Interviewer: The target is a SnoaL-like domain-containing protein from Actinomycetes.

Target sequence: MSRADQIRAAVVAYVDSFNRRDRDSFLGLFADGVVQIDPVGSPPNVGRDALAAFWDNLYAQTEAVDFRIVDLFVTGDEAALLFHITQLTEGGATEVDGIDVFRVDEAGRISMVHGYSDADHVKQRGGGR

Starting binder sequence: MSLEEFVKKKKEKMEKVGEKYLRENYDDDEDYELEFYFPMYYQDDDGKIHPLWIEVRVVKRRR

Predicted structure:
Amino acid sequence: MSRADQIRAAVVAYVDSFNRRDRDSFLGLFADGVVQIDPVGSPPNVGRDALAAFWDNLYAQTEAVDFRIVDLFVTGDEAALLFHITQLTEGGATEVDGIDVFRVDEAGRISMVHGYSDADHVKQRGGGR
Amino acid sequence: MSLEEFVKKKKEKMEKVGEKYLRENYDDDEDYELEFYFPMYYQDDDGKIHPLWIEVRVVKRRR
């Protein structure tokens, strides 16, 4: 497996973990010192405990996630994912178009995730007010 | 729901989730602090969407 194939596989597994609601697979993808900044401009979440809290809070308020790869670019030790997410909640749905950037370490684990999204690329239906 | 009420409600729920995580993953004889930031979208009365993040900090102290 090439380095690029290894990085691509890590990102595909990341996306698949949300679609399958597979918490253990999600957490197993990360380096011990992973840094998540999502979206860029927010404070960092550092380490697997913080990502576990992120996951648990997401699914405490979310019935289902449809996480779609629109396009995926791999270069060097990083990947840029253009995505579309539909988050189904009790009162409606949130749709987001965005970009996630990943760094993958020598062991094939994700060490960095930086998300890019803004209000212009978010739609909420039914559940807000 | 006002922004203040929205944030309070979400933060309280997230604190409970974090407390459960700490109870399940750390023994009673361990101190631990968990801090994380969760992104949210708040929709105001005009329908405008405001991205924000909620800081959650939970602490487990050794007994």

Designer: All structures and binding effects here are model predictions, not experimental findings.

Interviewer: In the first round, is binding gained or reduced with Y41F?

Designer: Sharply reduced, the prediction says. Tyr41, on the binder's first strand, hydrogen-bonds to the target's Ser117 and rests against its Val122. Phenylalanine keeps the ring without the hydroxyl, and no reliable binding pose emerges, though that doesn't prove the lost bond is responsible. The starting design remains the baseline, our best so far.

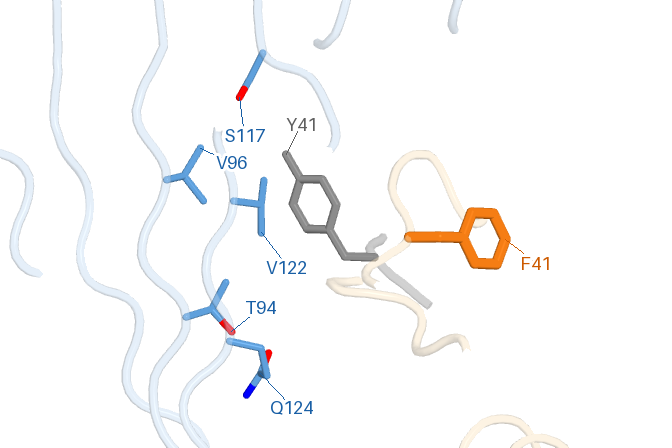
Y41F near the target's Ser117 and Val122, with the old side chain gray, the new one orange and target residues blue. The close-ups each come from a single predicted structure, whose polar contacts are dashed; the text goes by what most predictions agree on, which may be fewer bonds.

Interviewer: Is the Q43S variant worth pursuing for binding?

Designer: No, it is predicted to bind far worse. Gln43, on the same strand, only grazes the target's Gln124, Gly128 and Arg129, yet with serine the model cannot place the binder with confidence. Such faint contacts don't explain the drop.

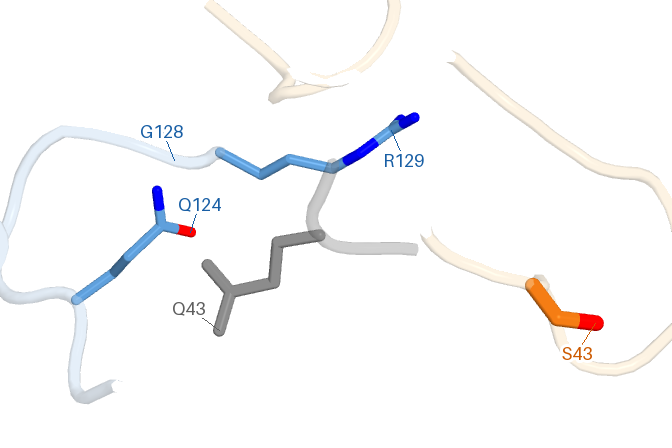
Q43S laid onto the earlier design's pose, near the target's Gln124, Gly128 and Arg129.

Interviewer: Would W53Y likely compromise the binder's hold on the target?

Designer: Unlikely; the modelled hold tightens. Trp53, on the second strand, lies against the target's Gly41, Ser42 and Pro43, and tyrosine keeps the latter two. The binder's Phe36 also picks up the target's Phe54, while it and Met14 lose touch with Asn57. A smaller ring may sit more comfortably against this target loop. W53Y joins the baseline.

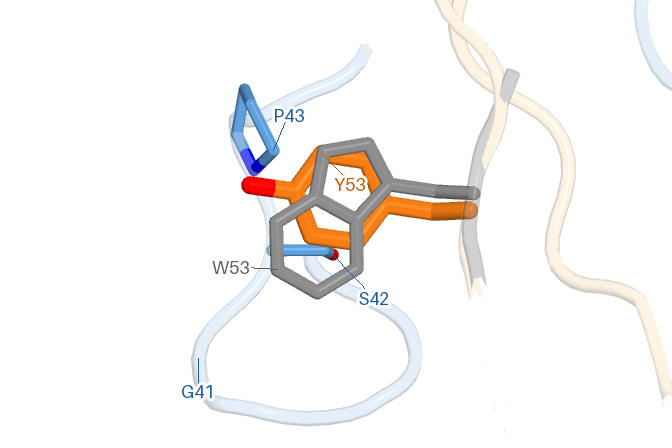
W53Y beside the target's Gly41, Ser42 and Pro43.

Interviewer: I'd welcome your opinion on whether F36L pushes affinity up or down.

Designer: Neither direction, going by the prediction. Phe36, on the first strand, covers the target's Ala50, Ala53 and Phe54. Leucine gives up Ala50, but the binder's Leu34 gains Ala53 and its Met14 regains Asn57. An aliphatic side chain seems adequate for this nonpolar patch. We keep Phe36.

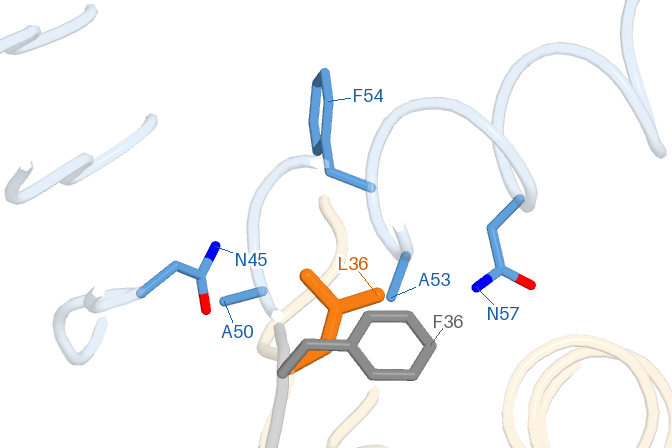
F36L facing the target's Ala50, Ala53 and Phe54.

Interviewer: Does G18T gain binding or reduce it?

Designer: It brings a predicted gain. Gly18, in the binder's helix, has no lasting contact with the target, whereas threonine hydrogen-bonds to the target's Asn57. The binder's Met14 also settles against Asn57, though its Lys10 loses a bond to Gln61. A short hydroxyl-bearing side chain appears well matched to that asparagine's amide. The baseline is now W53Y/G18T.

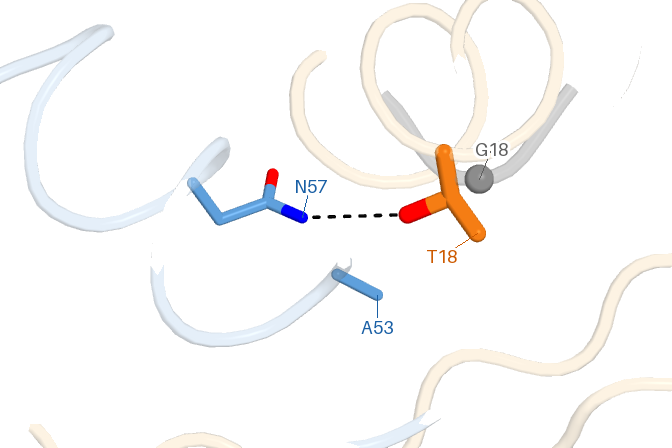
G18T near the target's Ala53 and Asn57.

Interviewer: On this baseline, is Y41F worth pursuing?

Designer: No, computed binding is again far worse. Tyr41 now touches the target's Val96 as well as Val122 and still bonds to Ser117. With phenylalanine there is no dependable pose, so the two accepted substitutions don't make this one tolerable.

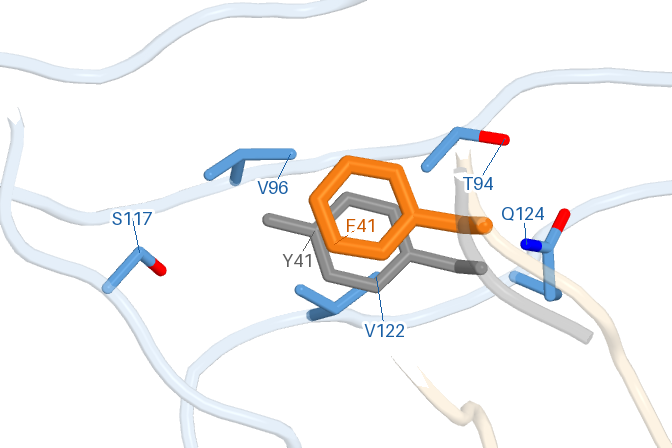
Y41F among the target's Val96, Ser117 and Val122.

Interviewer: Would Y26E/Y53Q be likely to compromise the hold?

Designer: Yes, severely, according to the model. Tyr26, in a binder loop, leans on and hydrogen-bonds to the target's Asp49; glutamate makes no stable contact, perhaps because the two negative charges repel. Gln53 gives up the target's Pro43 but bonds to Ser42 and the backbone of Asp38, and the binder's Lys13 bonds to Ala60's backbone. Those bonds don't rescue the pair, and neither substitution can be blamed alone.

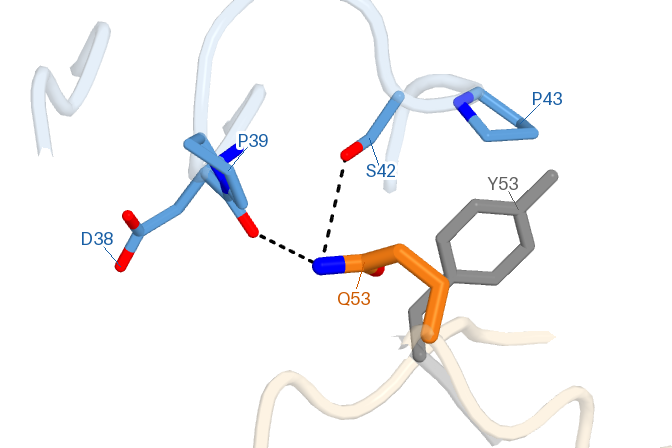
Y53Q near the target's Asp38, Ser42 and Pro43.

Interviewer: Do you expect P51L to push affinity up or down?

Designer: Neither; predicted affinity is about the same. Pro51, on the second strand, touches the target's Ala119, while leucine reaches its Pro39 instead, trading one nonpolar contact for another. The binder's Lys13 gains the Ala60 backbone bond, and Tyr41 loses its bond to Ser117, which suggests that bond is dispensable. Pro51 stays.

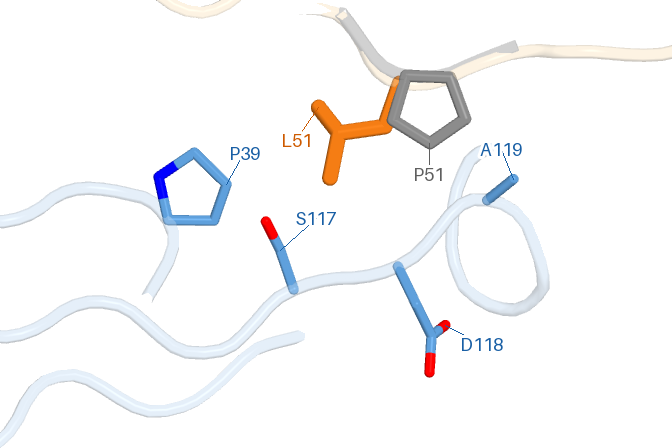
P51L near the target's Pro39 and Ala119.

Interviewer: Is binding gained or reduced with F38V?

Designer: Greatly reduced in the model. Phe38, on the first strand, nestles against Phe54, Asn57 and Leu58 on a target helix. Valine holds none of them steadily, presumably because it is too short. New contacts from the binder's Lys10 to Gln61 and Phe36 to Asn57 don't compensate.

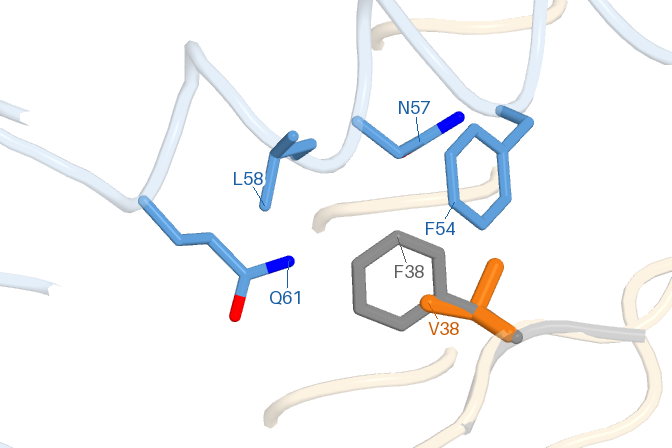
F38V facing the target's Phe54, Asn57 and Leu58.

Interviewer: Is V17N a variant to pursue for binding?

Designer: No, it is predicted to bind worse. Val17, in the binder's helix, sits against the target's Asp56 and Asn57. Asparagine keeps touching Asn57 and hydrogen-bonds to it and to Asp56's backbone. Those bonds may not repay the cost of stripping water from an amide, so valine's nonpolar fit seems preferable.

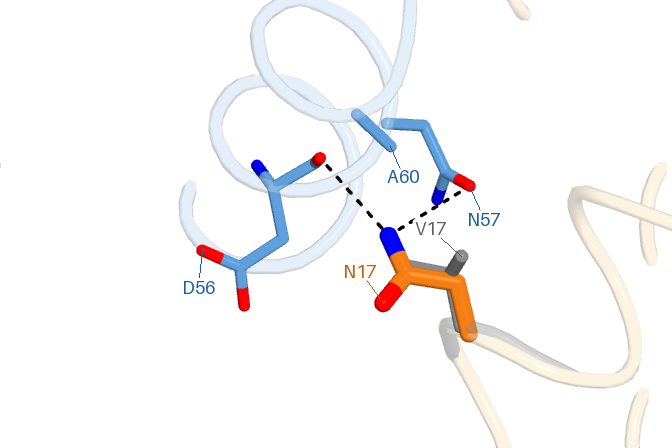
V17N beside the target's Asp56 and Asn57.

Interviewer: Would Q43R likely loosen the binder's hold?

Designer: Unlikely; the computed hold stays about the same. Arginine, like glutamine, only brushes the target's Gln124, so its charge seems to find no partner. The binder's Tyr41 gains contact with Thr94 and loses the Ser117 bond. The baseline keeps Gln43.

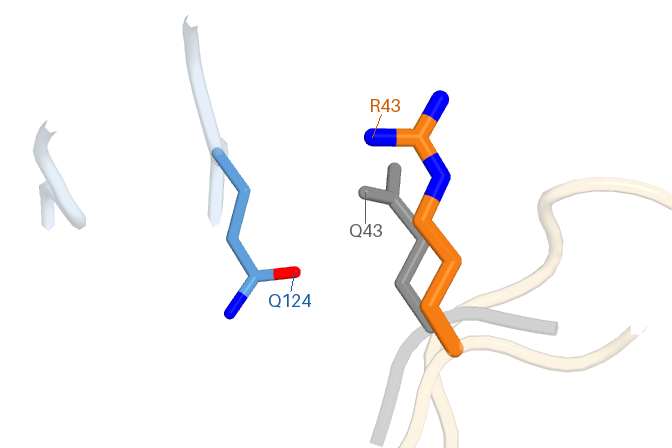
Q43R near the target's Gln124.

Interviewer: What's your opinion of F38N/Y41M: affinity up or down?

Designer: Far down, as predicted, with no trustworthy pose. The binder loses both the ring against the target's Phe54 and Leu58 and the ring against its Val96 and Val122. Polar asparagine looks ill suited to the first patch, but the two effects can't be separated.

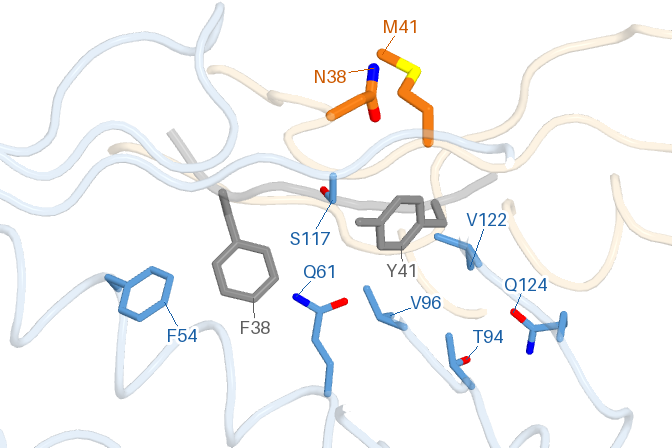
F38N/Y41M with the target's Phe54, Val96, Ser117 and Val122.

Interviewer: Is binding gained or reduced with F38Y?

Designer: Predicted binding falls steeply, and the model finds no convincing pose. Tyrosine merely adds a hydroxyl to the ring that meets the target's Phe54, Asn57 and Leu58. I infer a snug, largely nonpolar site that needs filling but has no place for an extra polar group.

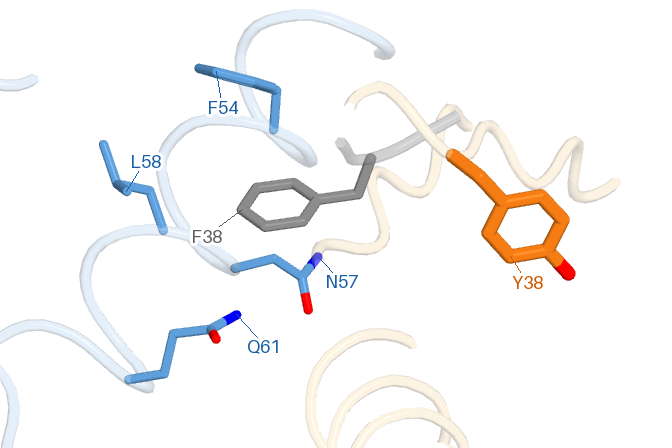
F38Y laid onto the earlier design's pose, near the target's Phe54, Asn57 and Leu58.

Interviewer: Is the T18Q variant worth pursuing?

Designer: No, its modelled binding is much worse, and its placement is uncertain. Thr18 hydrogen-bonds to the target's Asn57. Glutamine can form hydrogen bonds too, but it may be too long for a gap that accommodates glycine or threonine.

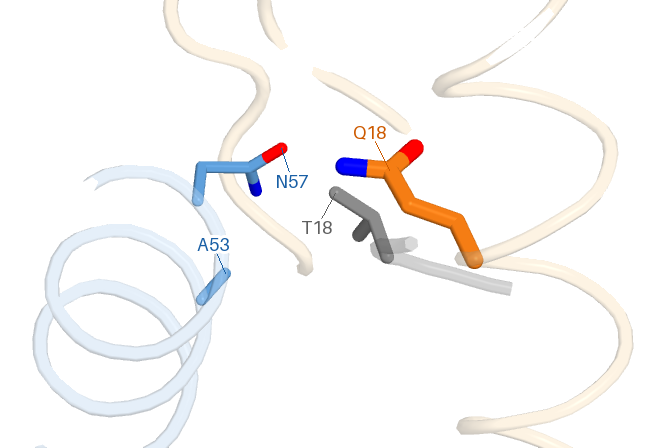
T18Q laid onto the earlier design's pose, near the target's Ala53 and Asn57.

Interviewer: Would Q43Y likely compromise the hold?

Designer: Unlikely; the predicted hold hardly changes. Tyrosine turns a glancing contact with the target's Gln124 into packing and a hydrogen bond, while the binder's Tyr41 loses its Ser117 bond. The gain and loss may cancel, and the baseline stands.

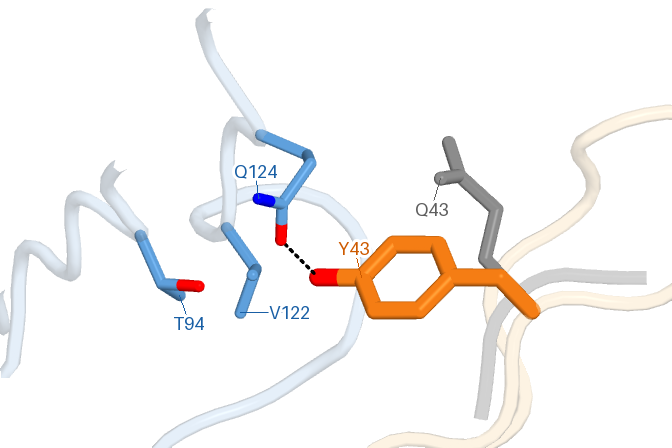
Q43Y beside the target's Val122 and Gln124.

Interviewer: Which way does K13V push affinity?

Designer: Down a long way, the model says. Lys13, in the binder's helix, only skims the target's Asn57 and Ala60 in this baseline; valine skims those and Gln61. Elsewhere, the binder's Thr18 loses its Asn57 bond, Leu34 loses Ala50 and Pro51 loses Ala119, while Lys10 gains Gln61, Phe36 gains Asn57 and Ile49 gains Ala119. Valine's branched side chain suits helices less well and may shift the whole fit.

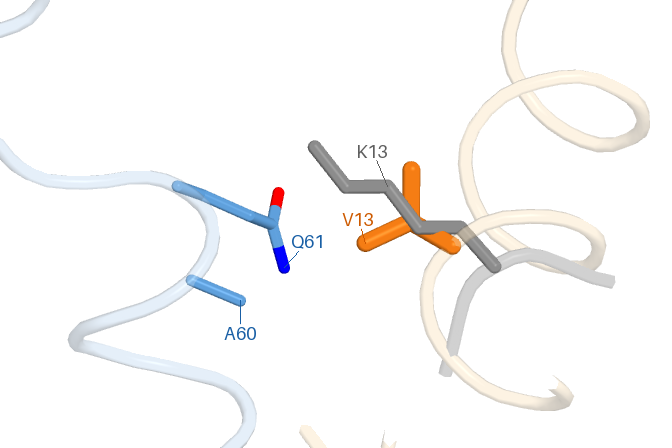
K13V near the target's Ala60 and Gln61.

Interviewer: Is binding gained or reduced with T18V?

Designer: Heavily reduced in the prediction, with no credible pose. Valine is about threonine's size but has a methyl in place of the hydroxyl, so it cannot hydrogen-bond to the target's Asn57. A side chain here apparently needs to be both short and polar.

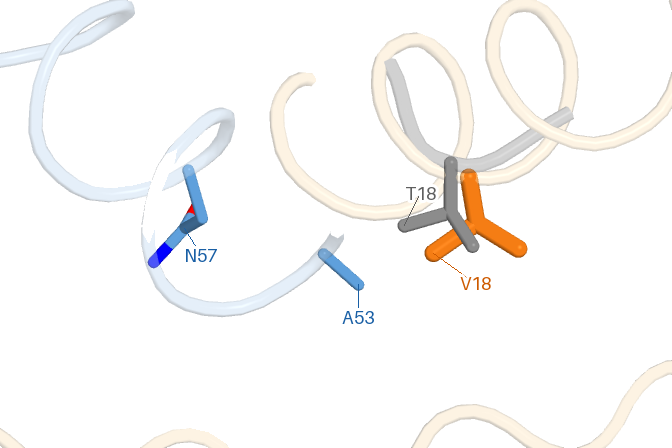
T18V laid onto the earlier design's pose, near the target's Ala53 and Asn57.

Interviewer: Is F36L/Y41F worth pursuing for binding?

Designer: Yes, it is predicted to bind better, and it becomes the baseline. Leu36 keeps the target's Ala53 and Phe54 and exchanges Ala50 for Asn57. Phe41 stays against Val96 and Val122 without the Ser117 bond. The binder's Lys13 also bonds to Ala60's backbone, and its Pro39 gains the target's Asp38. Alone, F36L is neutral on an earlier baseline and Y41F is far worse on this one, so the benefit appears to need the combination. The contacts don't establish why.

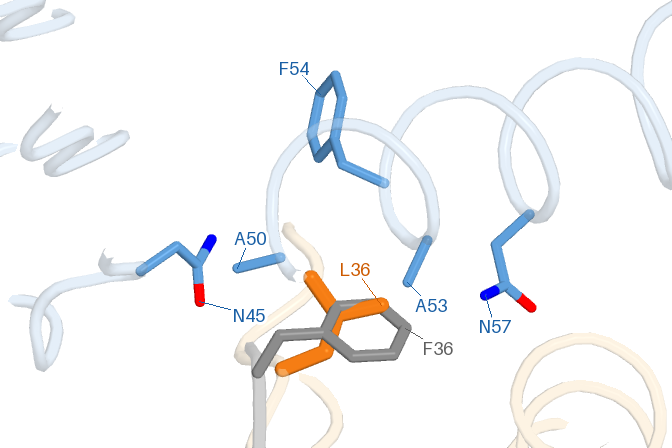
F36L beside the target's Ala53, Phe54 and Asn57.

Interviewer: Which design is best overall?

Designer: G18T/F36L/Y41F/W53Y, with a confidently modelled interface and far better predicted binding than the start.

Final sequence: MSLEEFVKKKKEKMEKVTEKYLRENYDDDEDYELELYFPMFYQDDDGKIHPLYIEVRVVKRRR

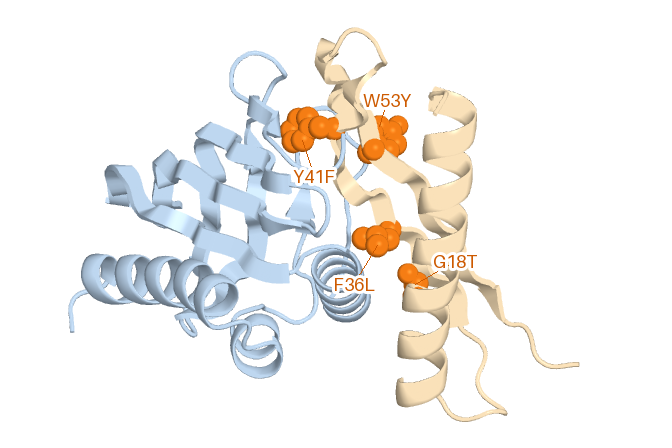
The final complex, with the target pale blue, the binder pale orange and side chains that differ from the start as orange spheres.

Interviewer: What does this target want from a binder?

Designer: The predictions favor nonpolar packing against the target's Ala53, Phe54 and Leu58, supplied by the binder's Leu36 and especially Phe38. At its Asn57, they favor short, hydrogen-bonding Thr18 beside nonpolar Val17. The binder's Tyr21 and Tyr26 bond to Asp49, though neither is tested alone. Tyrosine at binder position 53 beats tryptophan against the target's Ser42 and Pro43. A ring at 41 covers the target's Val96 and Val122, with phenylalanine favored only alongside Leu36.

They argue against shrinking binder position 38 or making it polar, against glutamine or valine at 18, and against valine at 13 or serine at 43, even though those two positions touch the target only lightly. Extra hydrogen bonds, as with Asn17 or Tyr43, don't by themselves improve predicted binding, and a substitution disfavored alone can still be favored with a partner.